Researcher: The target is a lysozyme inhibitor of the LprI family from Xanthomonas, possibly a single domain of it. The site is a mostly helical surface with neighbouring loops, and the binder is a nanobody, numbered sequentially rather than by an antibody scheme.

Target: MPALSVLLQGRFEGMPGEGAYNGDYVACQKQARGAIEHAACVSQEETVQDRRLNKAYKQLLTSLKADGRAKLVDAQRAWLLSRTKDGNLEAVIYGDSQPENIESAEAAMLRLSARADQLEKYLALIN

Starting binder: EVQLVESGGGVVQPGGSLRLSCAASGSSISGYTAAWYRQAPGKQRELVALISVGGRTFSADSVKGRFTISRVNAKDTVYLQMNSLRPEDTALYYCYMYRSTGGGPKEYWGQGTLVTVSS

The predicted pose of the binder on its target:
Amino acid sequence: MPALSVLLQGRFEGMPGEGAYNGDYVACQKQARGAIEHAACVSQEETVQDRRLNKAYKQLLTSLKADGRAKLVDAQRAWLLSRTKDGNLEAVIYGDSQPENIESAEAAMLRLSARADQLEKYLALIN
Amino acid sequence: EVQLVESGGGVVQPGGSLRLSCAASGSSISGYTAAWYRQAPGKQRELVALISVGGRTFSADSVKGRFTISRVNAKDTVYLQMNSLRPEDTALYYCYMYRSTGGGPKEYWGQGTLVTVSS
Repeated sequence: MPALSVLLQGRFEGMPGEGAYNGDYVACQKQARGAIEHAACVSQEETVQDRRLNKAYKQLLTSLKADGRAKLVDAQRAWLLSRTKDGNLEAVIYGDSQPENIESAEAAMLRLSARADQLEKYLALIN
Repeated sequence: EVQLVESGGGVVQPGGSLRLSCAASGSSISGYTAAWYRQAPGKQRELVALISVGGRTFSADSVKGRFTISRVNAKDTVYLQMNSLRPEDTALYYCYMYRSTGGGPKEYWGQGTLVTVSS
């Protein structure tokens, strides 16, 4: 497997630095020496992406009118269901006899990142 | 400001079991990555077990199959179940928590609890 997916490299490279966020995931993974340190990198980045997603979602809720809010809530509920079903499928795909599967953990984190990106784009378009 | 207090350390014979607890106060732990580190005399601190926000767990190869991390968010507590203990597991065990915040990353360490496995 490539050292970090090409998608991840593009996602985190070149971002302006503010504290620990800019480029930290890639640097963390380059310094990790074993499986558990790689997993720690994924887990730390997961907390970043979860915060991004929730912040963008809250901002969209307050910025949209009632009709738009209802559509946003509906879309987010559908996304949460899809996230659950993708996780179930990935457990099969990654061989779920391996409860410490880093690729599955990274996939879950990237799903959060992609959704946060999407919601942030929406927020930028309505401002 | 989160405070972490470990308990459950002690002296045990090889092959024995201990359960460490890490009680958090000052905030809910539900948004945190939690981990256990250990430091033996003369050694660097090493990551032993980790549990993510979503509950995924990972353990170092040296303890895999013997140590299990878990969390109960409603109690703001993280546990380390240690089975089949060996003399090389003797160390000071630290609870650690991490999350990203709007003001930057926050990390918290406990004071440590001593585990001694006498040969």

Modeller: Every structure and effect here is predicted, and none is measured. We compare each variant with the incumbent, the best design so far.

Researcher: In the binder's CDR3, Tyr98 rests on target Gln44, while Ser100 touches Val48 and hydrogen-bonds to Thr47 through its backbone. Does Y98M/S100F make a better or worse binder?

Modeller: A far worse one, by prediction. No reliable pose emerges, so neither mutation can be singled out.

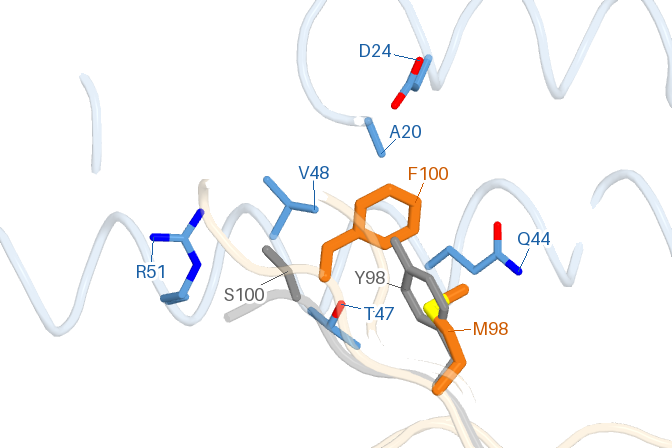
Y98M/S100F overlaid on the incumbent's pose near target Gln44, Thr47 and Val48, with old side chains gray, new ones orange and target residues blue. In every panel, a dashed line is a polar contact in that particular model; the text counts only contacts that most of the models share.

Researcher: Thr33 in CDR1 hydrogen-bonds to target Ser43. Which direction does binding take with T33L?

Modeller: Upward, in the prediction, and T33L is carried forward. Leucine packs against target Ser43 and Gln44, and binder Leu50 gains Ala39. Nonpolar packing apparently outweighs the hydrogen bonds lost here and at binder Ser100.

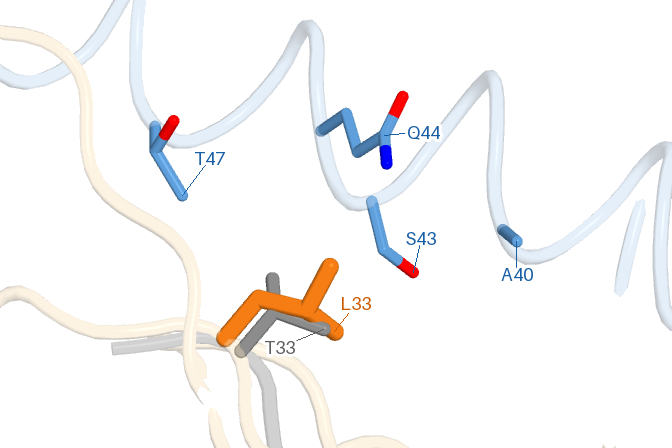
T33L beside target Ser43 and Gln44.

Researcher: Does Y98F, at the contact with target Gln44, weaken or strengthen binding?

Modeller: It is predicted to weaken it greatly, leaving no dependable pose. Only a hydroxyl goes, and the contacts don't explain the loss.

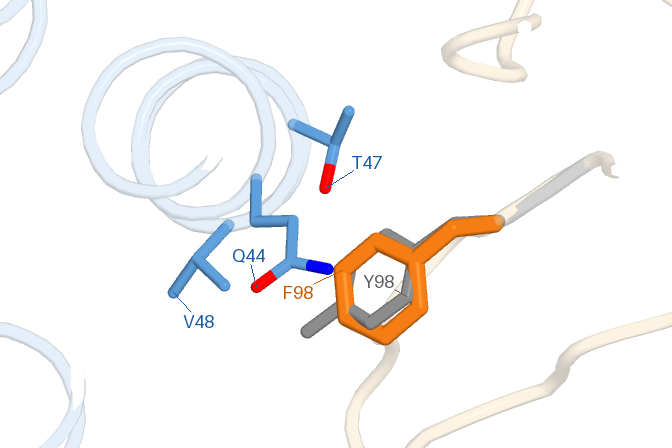
Y98F overlaid on the incumbent's pose near target Gln44, Thr47 and Val48.

Researcher: Tyr32 has no steady contact, and Val53 in CDR2 lies against target Glu46. Is Y32M/V53L better or worse?

Modeller: Better, as modelled, and both mutations stay. Leu53 spans target Glu46, Thr47 and Asp50, while Met32 makes no lasting contact. Leucine's longer reach may help, though it isn't isolated.

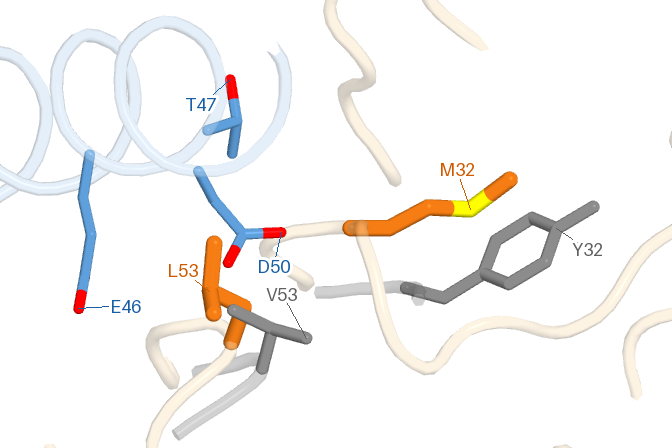
Y32M/V53L with target Glu46, Thr47 and Asp50.

Researcher: Leu33 covers target Ser43 and Gln44, Ser59 hydrogen-bonds to Glu100, and Tyr96 grazes Gln44. Which way does L33I/S59A/Y96V go?

Modeller: Steeply downward, by prediction, with no settled pose. Alanine lacks serine's bonding hydroxyl, but any of the mutations could be responsible.

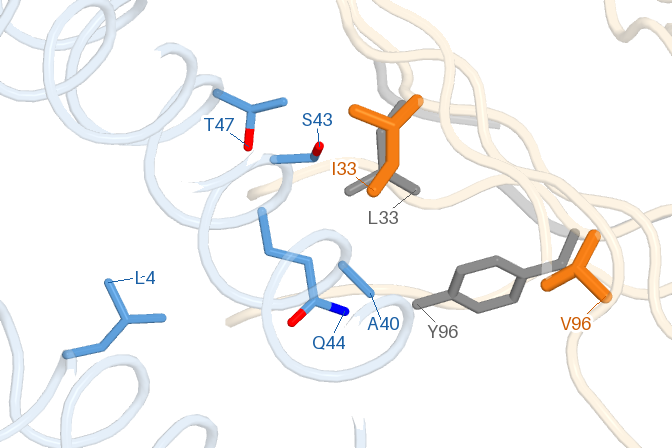
L33I and Y96V near target Ser43 and Gln44.

Researcher: Phe58 in CDR2 packs against target Ala39, Glu100 and Ile102. Does changing it along with Leu33 and Ser59, in L33F/F58L/S59T, weaken or strengthen binding?

Modeller: Predicted binding weakens sharply. Phe33 adds target Ala40, but Leu58 trades Ala39 and Ile102 for Ile36. Target Glu100 loses its hydrogen bonds from position 59 and its salt bridge with binder Lys64, which probably matters.

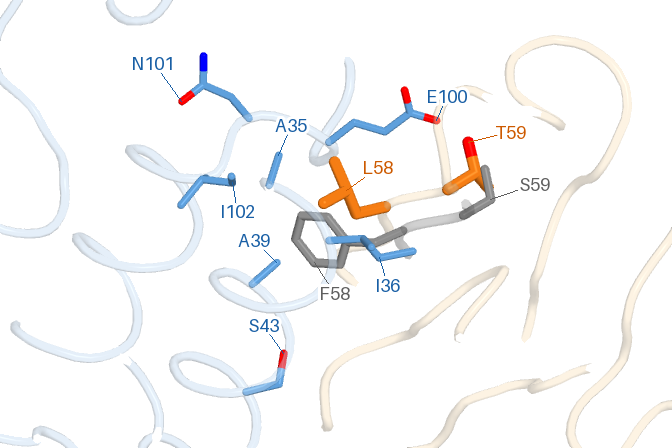
F58L and S59T near target Ile36, Ala39 and Glu100.

Researcher: Leu50 sits on target Ala39, Ala40 and Ser43, Leu53 on Glu46, Thr47 and Asp50, and Thr101 brushes Arg51. Is L50F/L53I/T101Q better or worse?

Modeller: Much worse in the model, without a trustworthy pose. A ring at 50 may fit poorly against the helix, though the cause is unresolved.

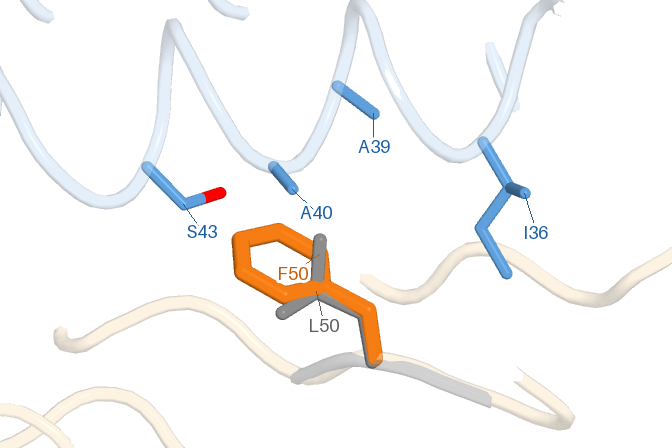
L50F overlaid on the incumbent's pose near target Ala39, Ala40 and Ser43.

Researcher: Thr57 skims target Glu100, beside Phe58's patch, and Leu33 lies on Ser43 and Gln44. What direction does L33S/T57Y/F58N take?

Modeller: Downward, by prediction. Tyr57 meets target Pro99, and both it and Asn58 hydrogen-bond to Glu100's backbone. But Ser33 loses Gln44 and Asn58 loses Ile102, so the new bonds seem not to repay the lost packing.

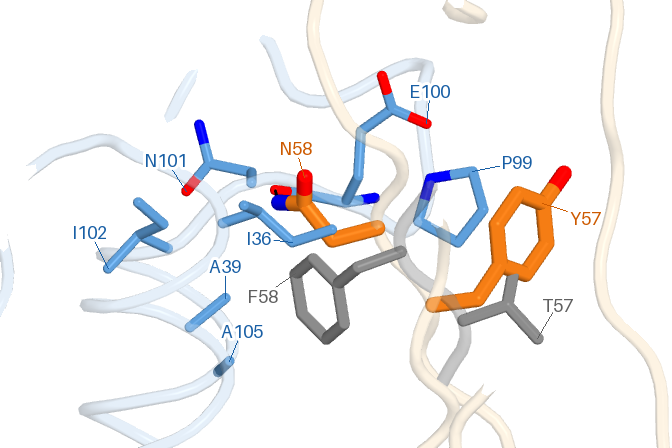
T57Y and F58N near target Pro99, Glu100 and Ile102.

Researcher: Ser52 barely reaches target Ser43 and Glu46, while Phe58 and Ser59 hold Glu100. Does S52Y/F58V/S59K weaken or strengthen binding?

Modeller: It is expected to weaken it severely. The binder adopts a different pose, with Tyr52 on target Ala39 and Ala105, Val58 on Pro99, and Lys59 hardly engaged. Losing the hold on Glu100 may explain the move.

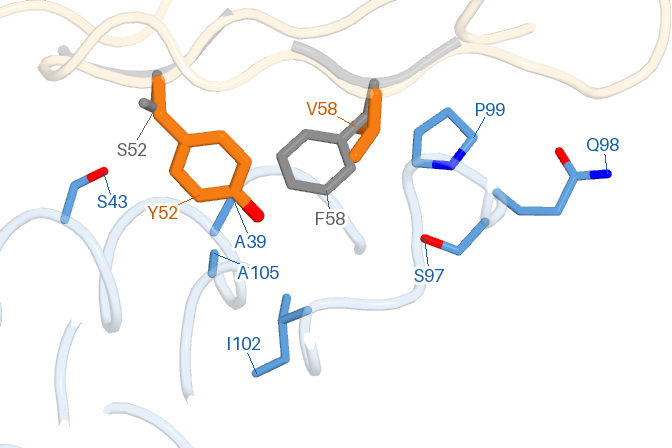
S52Y and F58V near target Ala39, Pro99 and Ala105, with the old binder overlaid on the new pose.

Researcher: Gly31 grazes target Thr47, Leu50 covers Ala39, Ala40 and Ser43, and Arg56 rests on Ala105. Is G31V/L50I/R56L better or worse?

Modeller: Far worse, as computed, and no convincing pose forms. Isoleucine branches nearer the backbone than leucine and may fit differently, but that isn't tested separately.

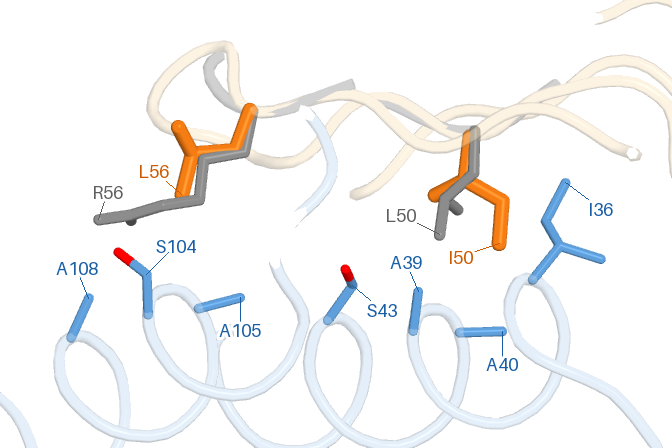
L50I and R56L overlaid on the incumbent's pose near target Ala39, Ser43 and Ala105.

Researcher: Ser100 touches target Thr47, Val48 and Arg51, while Thr57 and Phe58 border Glu100. Which way does T57Y/F58T/S100T move binding?

Modeller: The prediction is downward. Thr100 adds a hydrogen bond to target Thr47, and Tyr57 only brushes Pro99. Thr58 gains Ile36 but loses Ile102, and binder Ser59 loses a bond to Glu100, plausibly the larger effects.

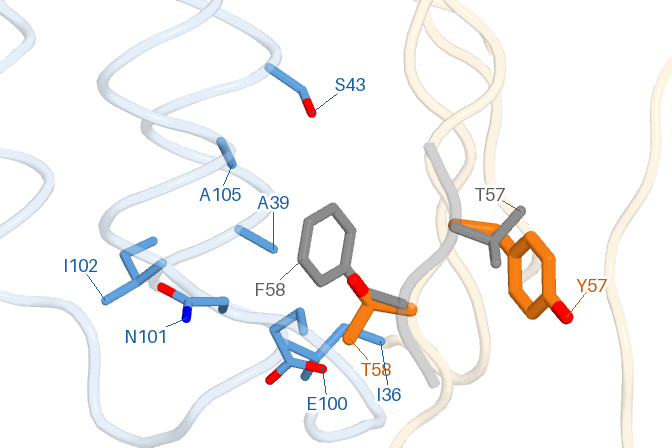
T57Y and F58T near target Ile36, Glu100 and Ile102.

Researcher: Does L50M alone, over target Ala39, Ala40 and Ser43, weaken or strengthen binding?

Modeller: Modelled binding weakens greatly. The pose shifts, and methionine packs on target Ile36 instead. Both side chains are nonpolar, so leucine's shape seems to matter.

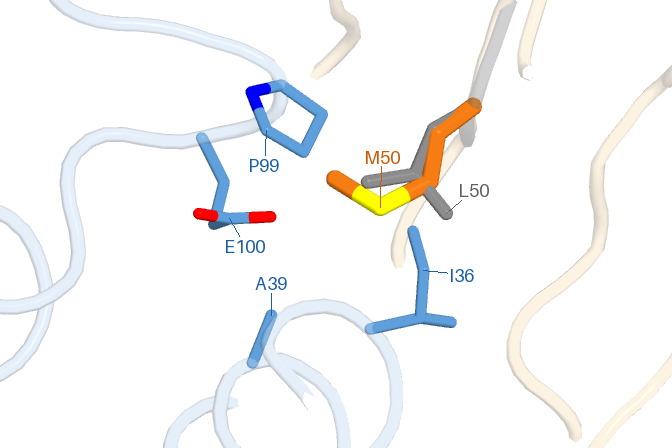
L50M near target Ile36 and Ala39, with the old binder overlaid on the new pose.

Researcher: Tyr98 meets target Gln44, Ser100 meets Thr47, Val48 and Arg51, and Glu107 has no steady partner. Is Y98K/S100K/E107P better or worse?

Modeller: Much worse, by prediction, with no credible pose. Added positive charge near target Arg51 could be repelled, and proline could distort CDR3.

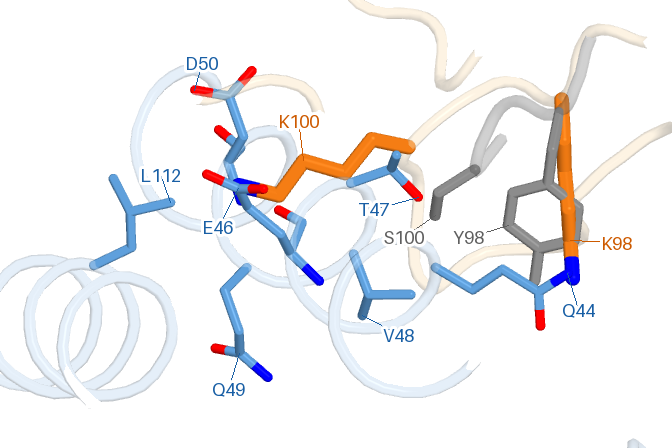
Y98K and S100K overlaid on the incumbent's pose near target Gln44, Thr47 and Val48.

Researcher: What direction does F58L take by itself, at target Ala39, Glu100 and Ile102?

Modeller: Sharply downward, in the model. Leucine packs only on target Ile36, and binder Ser59 loses a hydrogen bond to Glu100, although Tyr96 gains one to Gln44. The ring probably bridges helix and loop while positioning its neighbour.

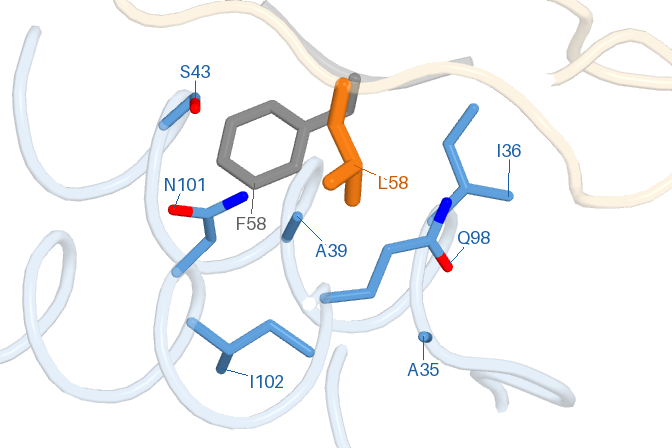
F58L near target Ile36, Ala39 and Ile102.

Researcher: Gly54 skims target Glu46, Tyr98 rests on Gln44, and Gly102 skims Arg51. Does G54S/Y98F/G102D weaken or strengthen binding?

Modeller: It is predicted to strengthen it, and all three carry forward. Ser54 hydrogen-bonds to target Glu46, Phe98 packs among Tyr21, Gln44, Thr47 and Val48, and Asp102 forms salt bridges with Arg51 and Lys55. Binder Tyr96 and the Ser100 backbone also bond to Gln44 and Arg51, respectively. Y98F fared badly alone in an earlier design, so its effect seems to depend on context.

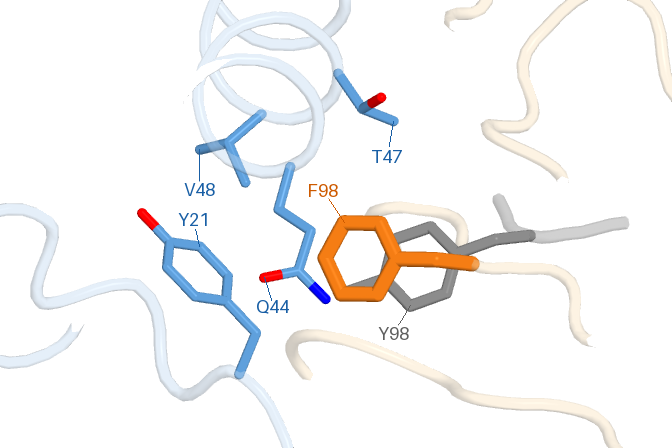
Y98F among target Tyr21, Gln44, Thr47 and Val48.

Researcher: Pro105 touches target Asn22, Lys106 has no steady contact, and Glu107 now pairs with Arg11. Is P105S/K106E/E107D better or worse?

Modeller: Neither; predicted binding is comparable, and the incumbent stays. Both contacts vanish, as do the new bonds from binder Tyr96 and Ser100, while Ser100 gains packing on target Thr47. This edge appears tolerant.

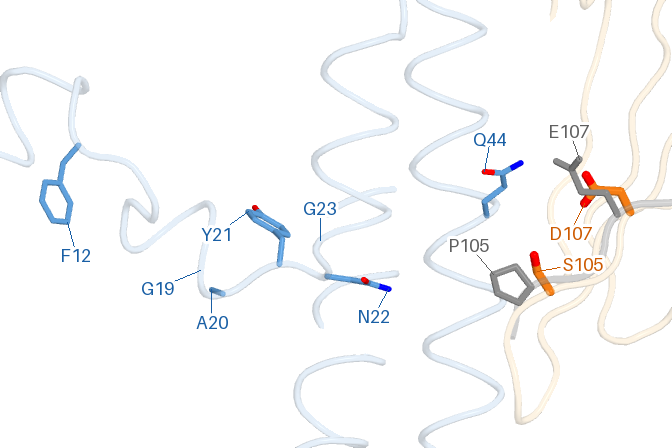
P105S and E107D near target Tyr21 and Asn22.

Researcher: Leu33 covers target Ser43 and Gln44, and Asp102 pairs with Arg51 and Lys55. Which way does L33G/D102G go?

Modeller: Downward, as computed. The pose shifts and both glycines barely reach the target. Lost packing and lost salt bridges may each contribute, despite some new contacts elsewhere.

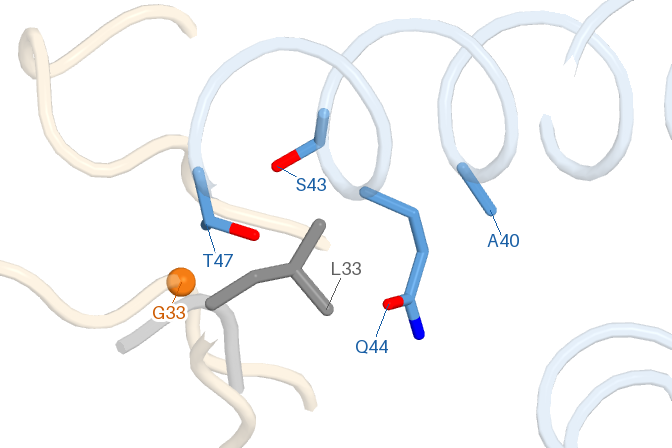
L33G near target Ser43, Gln44 and Thr47.

Researcher: Thr101 just brushes target Arg51. Does T101I weaken or strengthen binding?

Modeller: Neither; it is predicted to hold about steady, and isn't adopted. Isoleucine only grazes Arg51 too, so the position probably contributes little.

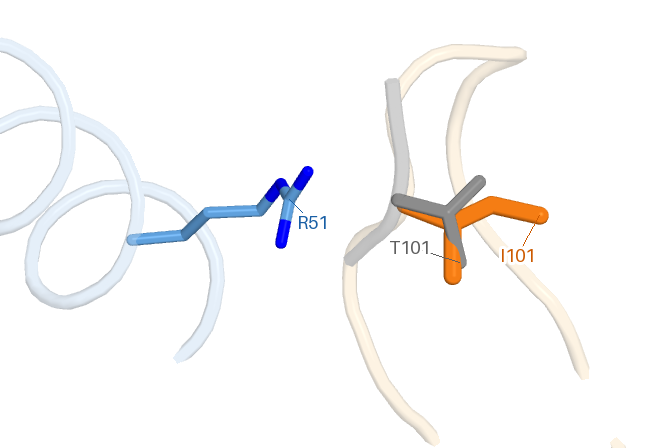
T101I beside target Arg51.

Researcher: Which design is best overall?

Modeller: The one carrying Y32M/T33L/V53L/G54S/Y98F/G102D, predicted to bind far better than the start, with a confidently modelled interface: EVQLVESGGGVVQPGGSLRLSCAASGSSISGMLAAWYRQAPGKQRELVALISLSGRTFSADSVKGRFTISRVNAKDTVYLQMNSLRPEDTALYYCYMFRSTDGGPKEYWGQGTLVTVSS

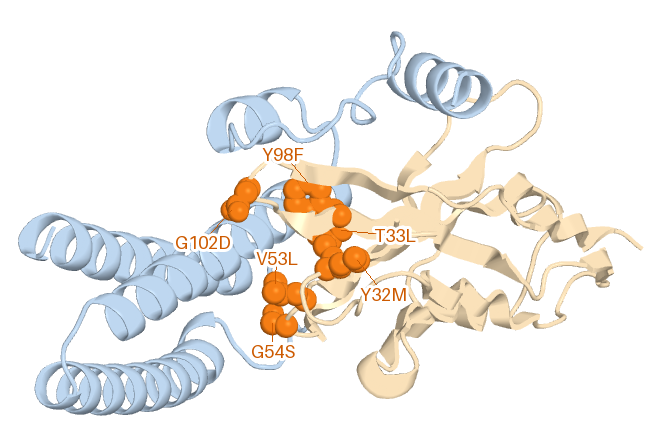
The final complex, target pale blue and binder pale orange, with changed side chains as orange spheres.

Researcher: What does this target want from a binder?

Modeller: The predictions favor well-fitted nonpolar side chains along the helix from target Ala39 to Asp50. The clearest cases are binder Leu33, Leu50 and Phe58, whose ring also reaches target Ile102. Leu53 and Phe98 extend that packing, though their gains come only in combinations.

Around it, they favor complementary polar groups: binder Ser59 and Lys64 at target Glu100, Ser54 at Glu46, and Asp102 at Arg51 and Lys55. Binder positions 101 and 105 to 107 look tolerant.

They disfavor replacing Leu50 or Phe58, even with other nonpolar residues. Combinations that alter Leu33 or Ser59, or put lysines at binder positions 98 and 100, are also best avoided.